# Mutating a minibinder against a serine hydrolase family protein

The target is a serine hydrolase family protein.

Target sequence: MPPIIIIHGAYGSPEENWIPWLKRELERLGCRVYVPRFPTPKGQTLDNWMRVFEDFKEYVDEDTIFIGHSLGPSFILNLLEGCGLHDDDDNDANDADDDYGDDACMPSSRCNSKPLTVKAAFLVSGFTGLLNNPIFDTINKTFVDKPFNWQRIRQGCKKFYVFHSDNDPYVPLSKAKDLAANLGTKVILIKNGGHLNEKAGYTRFELLLERVKGMI

Starting binder sequence: MSELSDRLEALLAAENLDESGREILEALQEILEEEAEELELSEEQVDELREVIFVIAEALEDRGHFDEEELEEAFRQFIRFVADNHSFSFFQ

A model of the two together, with the target as the first chain:
């Protein structure tokens, strides 16, 4: 059964919205489910979130499924764009460093020479770029206000799903359409779902579970 | 009561922000106090939002591009986003 990693959004946690419910449902199916706790709003930077994720890189393999909400999708894109879902750039004071060179499987490597292609990414209410709200744009900047290498991202993951509601009050549907176009997929449109959060009634998200089960 | 509130006071006293940044900080603080009362935000939510105010004030004093009215409306929208999420209440 695949490892599943769920990435919460800005101002979020592992205990919010549909995340606890989805974790339970997937664990009942025999999946290993990890939900890292990322710093937010204090310390909400890409670098800090990457630092937290170092503890979870060992669970990532070619069968891994990522699931993200809101800012979580852009963090997932940053993970996939980076060459290091493997911990080789860990550069931990690992003694193997002396002969590490590259897991000994390659004589020398660019930081991106360890290709890992994960199985799927489910991007819920996700976005890249600016939302044209100076508050959100400032706190999200390090995740979203950058050029993305979409070809590299697509090579890092076999299949993408993009979920977005038609009335998200924070993230315009156009952002989801742009995201889906860049990923070579379509938007799975949710009517009247708001931000697909608890306020909109999303303490469960059955369609998401159904689609994830189709990739287990 | 919160360490964050004490940090904000220390930064203001050290004058880390220019006058523009201090004006932004004060305007956002007033909005936070109004919205926190109306939305019944917890003390923890208010303290976290005060940290966000400082980050915004510092970032925007360097840019100089934002209309004050536009910034205030954007912050009210952000506060409503915070009120719509229960991410820190844990399990109980």
């Amino acid at each position: 059964m695949p490892p599943i990693i769920i990435i919460h959004g800005a101002y979020g946690s592992p205990e919010e919205n549909w995340i606890p419910w989805l974790k339970r449902e997937l664990e009942r199916l025999g999946c290993r489910v990890y939900v890292p706790r990322f710093p937010t709003p204090k310390g909400q930077t890409l670098d800090n979130w990457m630092r937290v994720f170092e503890d979870f890189k060992e669970y990532v393999d070619e069968d891994t499924i990522f699931i993200g909400h809101s800012l979580g999708p852009s963090f997932i894109l940053n993970l996939l764009e980076g060459c290091g879902l493997h911990d080789d750039d860990d550069n931990d004071a690992n003694d193997a460093d002396d002969d590490y060179g590259d897991d000994a499987c390659m004589p020398s490597s660019r930081c991106n020479s360890k290709p890992l292609t994960v199985k799927a990414a489910f991007l819920v209410s996700g976005f890249t770029g600016l939302l044209n709200n100076p508050i959100f744009d400032t706190i999200n900047k390090t995740f979203v206000d950058k050029p993305f290498n979409w070809q590299r991202i697509r090579q890092g993951c076999k299949k993408f799903y993009v979920f977005h509601s038609d009335n998200d009050p924070y993230v315009p549907l156009s952002k989801a359409k742009d995201l889906a176009a860049n990923l070579g997929t379509k938007v799975i449109l949710i009517k009247n779902g708001g931000h697909l959060n608890e306020k909109a009634g999303y303490t469960r998200f059955e369609l998401l579970l159904e689609r994830v089960k189709g990739m287990i | 009561m919160s360490e964050l509130s004490d940090r904000l006071e220390a930064l203001l006293a050290a004058e880390n922000l220019d006058e523009s940044g201090r004006e932004i900080l004060e305007a956002l603080q007033e909005i936070l106090e109004e919205e926190a009362e109306e939305l019944e935000l917890s003390e923890e939510q208010v303290d976290e939002l005060r940290e966000v105010i400082f980050v915004i004030a510092e970032a925007l004093e360097d840019r100089g591009h934002f209309d004050e009215e536009e910034l205030e409306e954007a912050f009210r929208q952000f506060i409503r986003f915070v009120a719509d999420n229960h991410s820190f209440s844990f399990f109980q």

All structures and binding outcomes here are computed predictions, and none has been measured in an experiment.

## F78L

In the starting binder, F78 sits in helix 4 and rests against the target's Y11, I135, F136 and I139. The first mutant replaces it with leucine.

Predicted binding is far weaker, and the starting design remains the running best. The mutant cannot be placed on the target with confidence, so its contacts are unknown. Leucine is hydrophobic too, but it probably lacks the size and flat face needed to span this group of aromatic and aliphatic side chains.

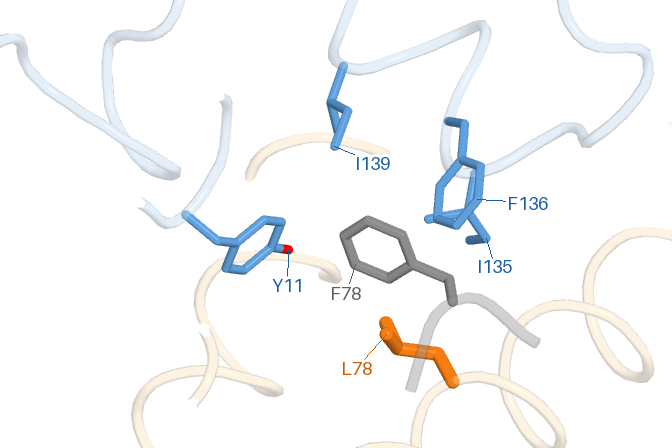
F78L beside target residues Y11, I135, F136 and I139, with the old side chain in gray, the new one in orange and the target's residues in blue. Dashes in these pictures mark polar contacts in a single prediction; the text counts only contacts that most of the models share.

## R80F

The binder's R80, also in helix 4, makes no consistent contact with the target. Here it becomes phenylalanine.

The score is about the same, and the mutation is set aside. The new ring only grazes the target's Y170, which suggests that it buries too little surface to matter.

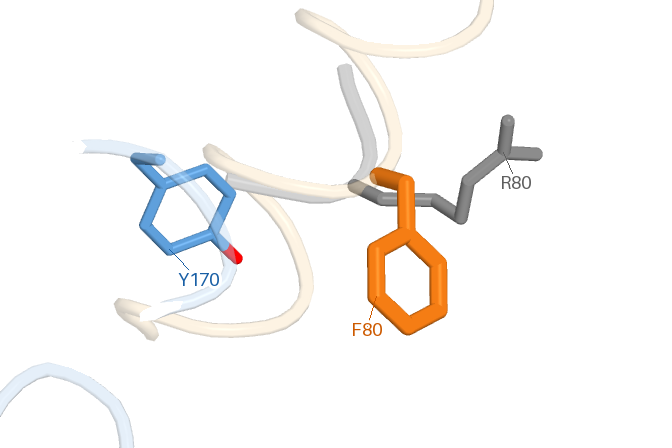
R80F with the target's Y170.

## L71Y

L71, earlier in binder helix 4, lies against the target's P134 and I135. This mutant puts tyrosine there.

It is predicted to bind more tightly and becomes the running best. Y71 keeps the contact with P134 but not with I135, and the binder's loop residue F66 loses touch with P134. Aromatic rings often stack well on proline, which may help, but the contacts alone do not explain the gain.

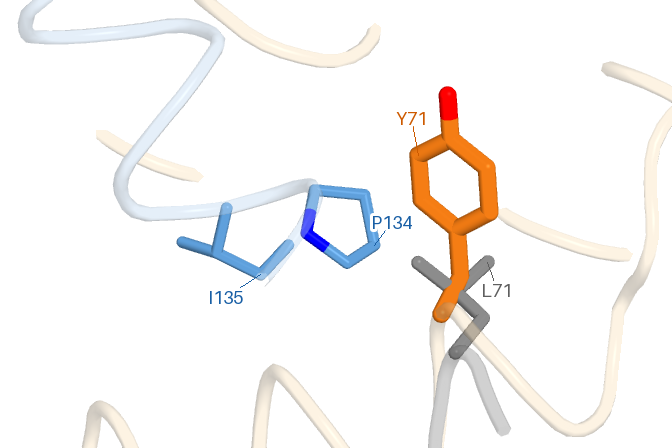
L71Y near the target's P134 and I135.

## Y71M

The next mutant exchanges the binder's new Y71, which leans on the target's P134, for methionine.

Predicted binding hardly changes, so tyrosine stays. M71 reaches both P134 and I135, binder F66 returns to P134, and binder L49 gains a backbone hydrogen bond to the target's Y11. A ring therefore seems unnecessary here. Tyrosine and methionine both reach farther than leucine, so length may be what helps.

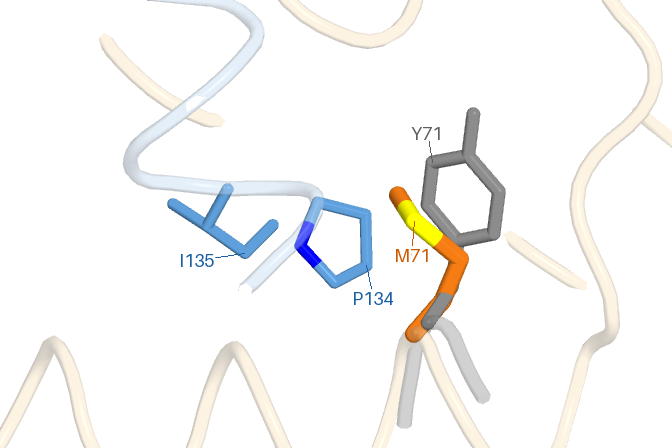
Y71M alongside target residues P134 and I135.

## Q92M

Q92 ends the binder's C-terminal loop and has no lasting contact with the target. It is changed to methionine.

This mutant is inferior by the score and is dropped. M92 finds no stable partner on the target either, so the contacts leave the loss unexplained.

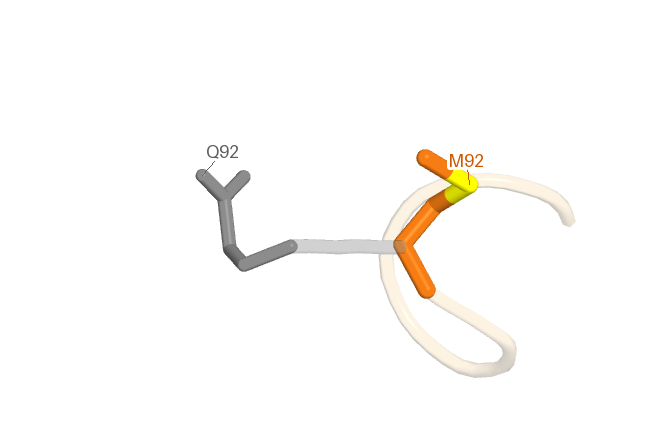
Q92M, with the old binder overlaid on the new pose and no target residue near enough to draw.

## R63M

R63 lies in a binder loop, without any regular contact with the target. Methionine takes its place, removing a positive charge.

The mutant is predicted to bind far more weakly, and R63 is retained. M63 does not engage the target either, yet the binder shifts its position. Arginine may help to hold the binder's own shape, although the interface contacts cannot show this.

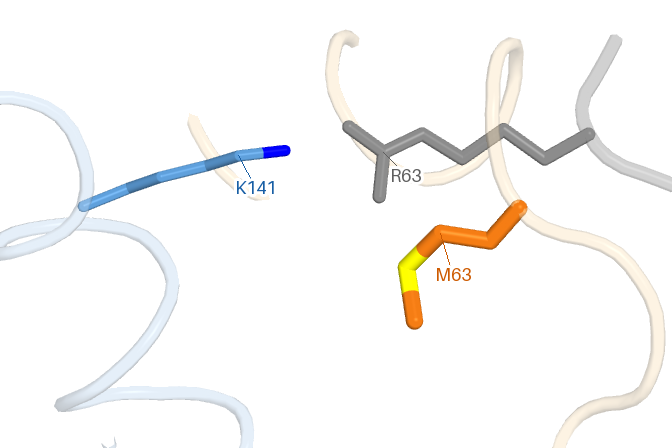
R63M with the target's K141.

## V52T

In binder helix 3, V52 touches the target's P41. Threonine keeps its branched shape but swaps a methyl group for a hydroxyl.

The mutant is superior by the score, and the running best now carries L71Y and V52T. T52 forms a hydrogen bond to the target's Y11, while binder E48 loses its own bond to that residue. Binder E51 also comes into contact with P41. A short side chain, held firmly by the helix, may be a better partner for Y11 than a flexible glutamate.

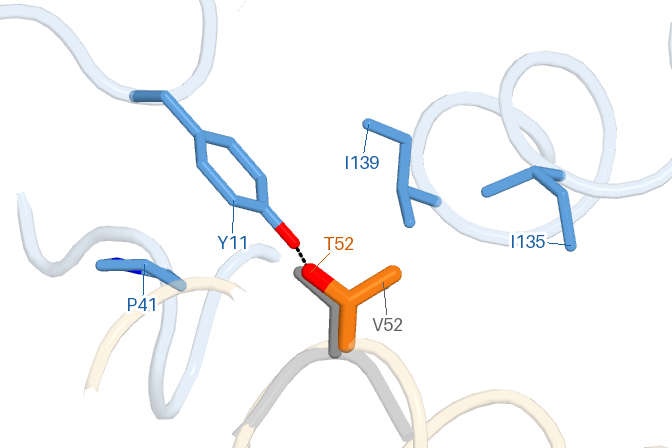
V52T among target residues Y11, P41, I135 and I139.

## E70R

E70, in binder helix 4, rests against the target's P134. Mutation to arginine reverses its charge and lengthens it.

Predicted binding is weaker, so the running best stands. R70 still touches P134 and adds a hydrogen bond to the backbone of the target's N132, but the pose moves. Binder R7 now meets target K42, and binder V55 meets P41 and I139. Meanwhile, binder E48 leaves Y11, E51 leaves P41, and Q77 loses its hydrogen bond to N133. The rearrangement appears to cost more than the new bond provides.

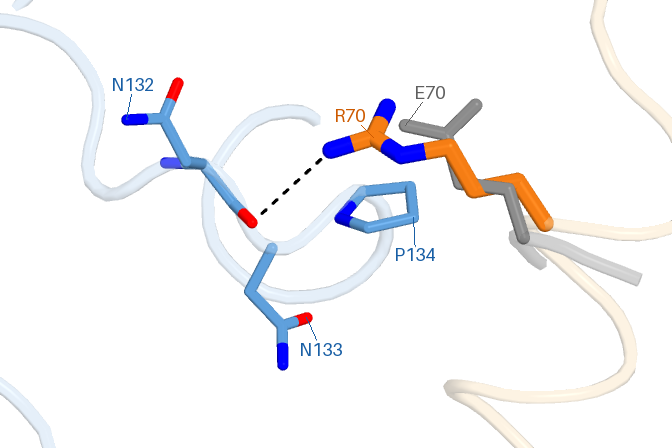
E70R next to the target's N132, N133 and P134.

## E70I

The same binder glutamate, lying against target P134, is now replaced by isoleucine.

By the score, the two designs are about level, and E70 stays. I70 contacts P134 just as glutamate does. The negative charge thus seems dispensable, and the trouble with arginine more likely comes from its reach or positive charge.

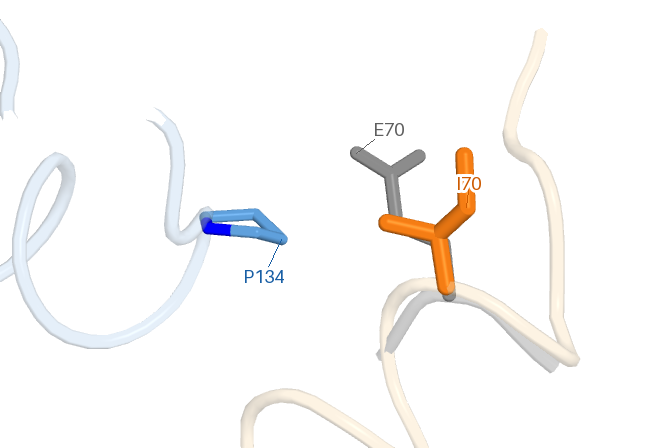
E70I beside the target's P134.

## F81Q

F81, in binder helix 4, sits against the target's aromatic residues Y11, F136 and Y170. This mutant substitutes the smaller, polar glutamine.

The score shows little difference, and the mutation is not adopted. Q81 merely brushes Y170, and the binder takes up a different pose. Because the score describes another arrangement, it is weak evidence that the original interface can do without the ring.

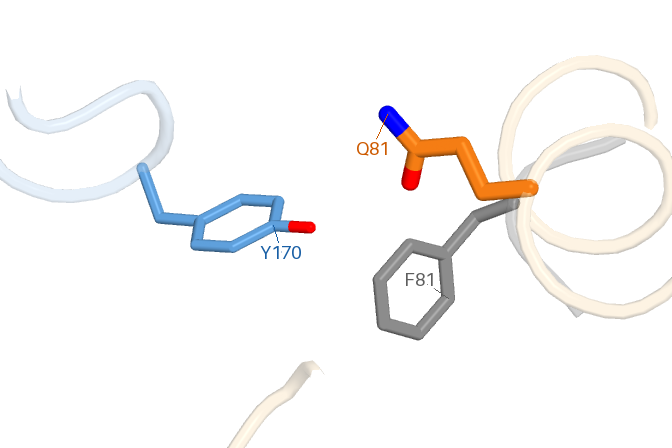
F81Q near the target's Y170, with the old binder overlaid on the new pose.

## V55I

V55, in binder helix 3, makes only light contact with the target's T138 and I139. Isoleucine extends it by one carbon.

Predicted binding is stronger, and V55I joins L71Y and V52T in the running best. The contacts of I55 are still light, but they now extend to the target's Y11 and P41. Binder N85 also gains a hydrogen bond to the backbone of Y11. The added carbon plausibly fills a little spare room and helps the binder settle.

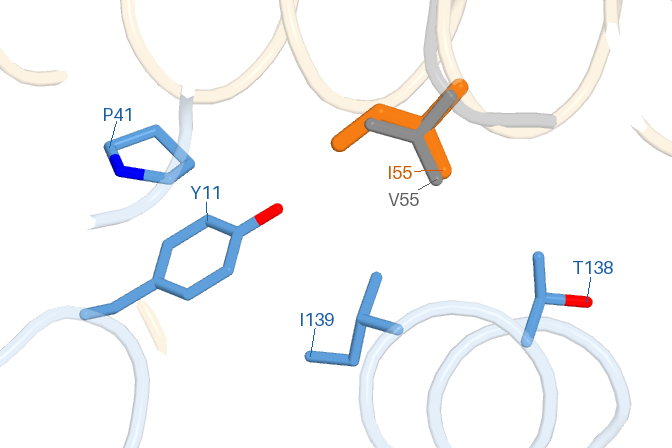
V55I amid target residues Y11, P41, T138 and I139.

## D6E

D6, in binder helix 1, has no persistent contact with the target. Glutamate lengthens it while preserving the charge.

Predicted binding is essentially unchanged, and D6 is kept. E6 does not engage the target either, so the extra length presumably has nothing to act on.

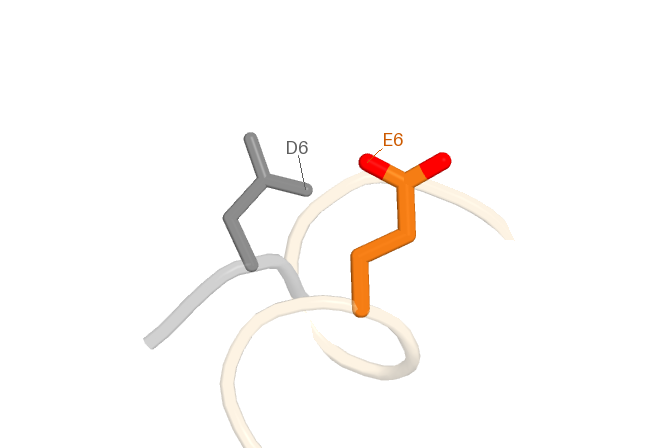
D6E, with no target residue close enough to be shown.

## V46I

The binder's V46 belongs to helix 3 but makes no steady contact with the target. It becomes isoleucine.

The mutant scores about as well as the running best, which stays in place. I46 also remains out of contact. The same substitution that helps at position 55 probably does little here because there is no target surface to meet.

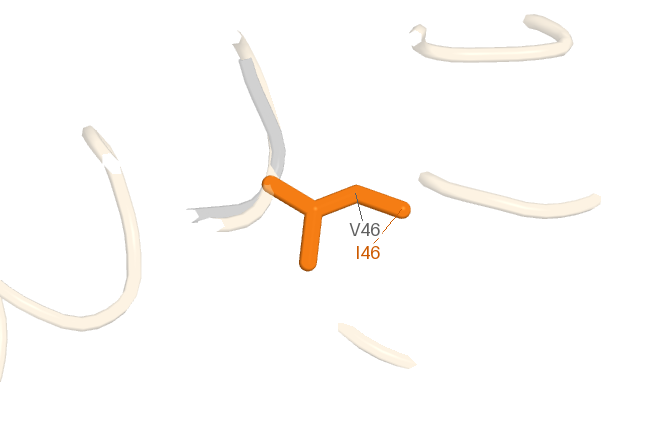
V46I, with no target residue within drawing range.

## R80Q

In the running best, binder R80 just skims the target's Y170. Glutamine makes it shorter and neutral.

There is no clear change in predicted binding, so arginine remains. Q80 skims Y170 in the same way. Together with R80F, this suggests a peripheral position that accepts charged, polar and aromatic side chains alike.

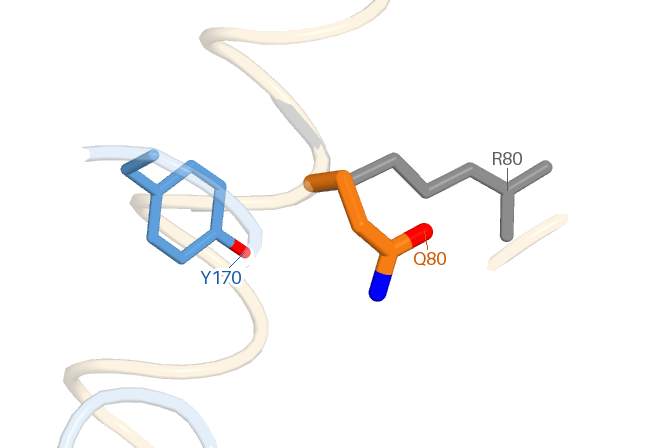
R80Q beside the target's Y170.

## F81Q with I55 present

Binder F81 still rests against the target's Y11, F136 and Y170. Glutamine is tried again, now in the running best that includes V55I.

This time the mutant is predicted to bind more weakly, and F81 stays. Q81 only grazes F136 and Y170, and the pose shifts. Binder I55 presses on P41, while binder F90 meets Y170 and forms a backbone hydrogen bond to the target's N197. However, binder E48 leaves Y11, F78 leaves I139, and Q77 loses its bond to N133.

Both F81Q mutants move the binder, so the ring probably helps fix its position. The cost of removing it seems to depend on the surrounding design and the pose that results.

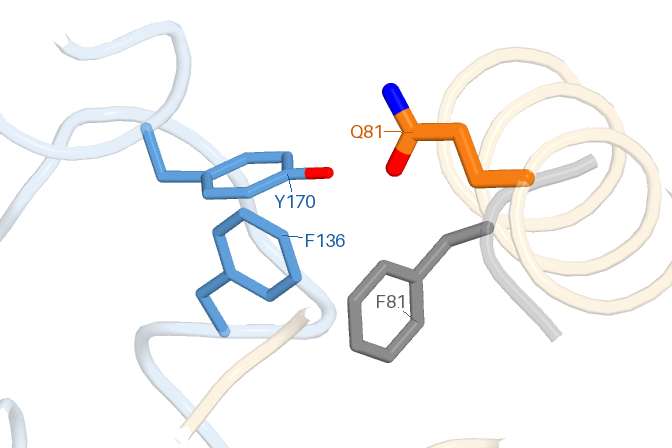
F81Q near the target's F136 and Y170, with the old binder overlaid on the new pose.

## The final design

The best design overall carries V52T, V55I and L71Y. It is far superior to the starting binder by the score, and its interface is predicted with confidence.

Final binder sequence: MSELSDRLEALLAAENLDESGREILEALQEILEEEAEELELSEEQVDELRETIFIIAEALEDRGHFDEEEYEEAFRQFIRFVADNHSFSFFQ

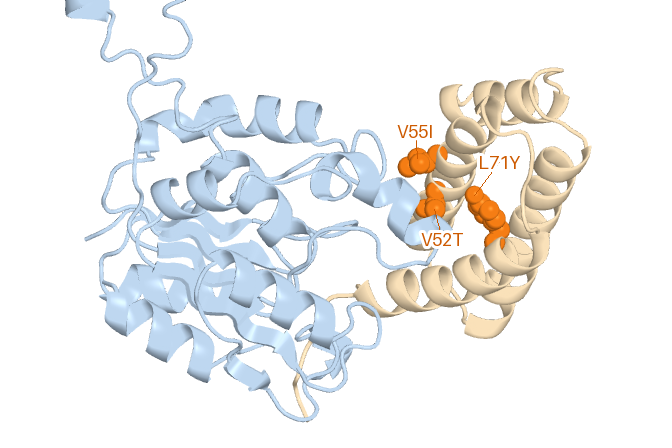
The final complex, with the target in pale blue, the binder in pale orange and the side chains that differ from the start as orange spheres.

## What this target wants from a binder

The predictions favor large aromatic side chains against the target's Y11, I135, F136, I139 and Y170. Binder F78 has the clearest support, and F81 has more qualified support. Around them, binder F75 and I56 cover I135, and V82 touches Y11, though these positions are not tested by mutation.

Near the target's P134, binder position 71 does well with tyrosine or methionine, and position 70 accepts glutamate or isoleucine. In helix 3, the preference is for small adjustments: threonine at 52 to hydrogen-bond with Y11, and isoleucine at 55 to reach a little farther.

Polar contacts, also untested by direct mutation, complete the modelled interface. Binder Q77 hydrogen-bonds to the target's N133 and the backbone of P169, D84 to Y170, and N85 to the backbone of Y11. In the binder's tail, S87 bonds to the backbone of target E15, and F88 and S89 make backbone hydrogen bonds with E198.

The changes tried at binder positions 6, 46 and 80 offer little. The predictions argue against leucine at 78, glutamine at 81 and arginine at 70. They also disfavor methionine in place of R63 or Q92, so a residue without steady target contact is not automatically safe to change.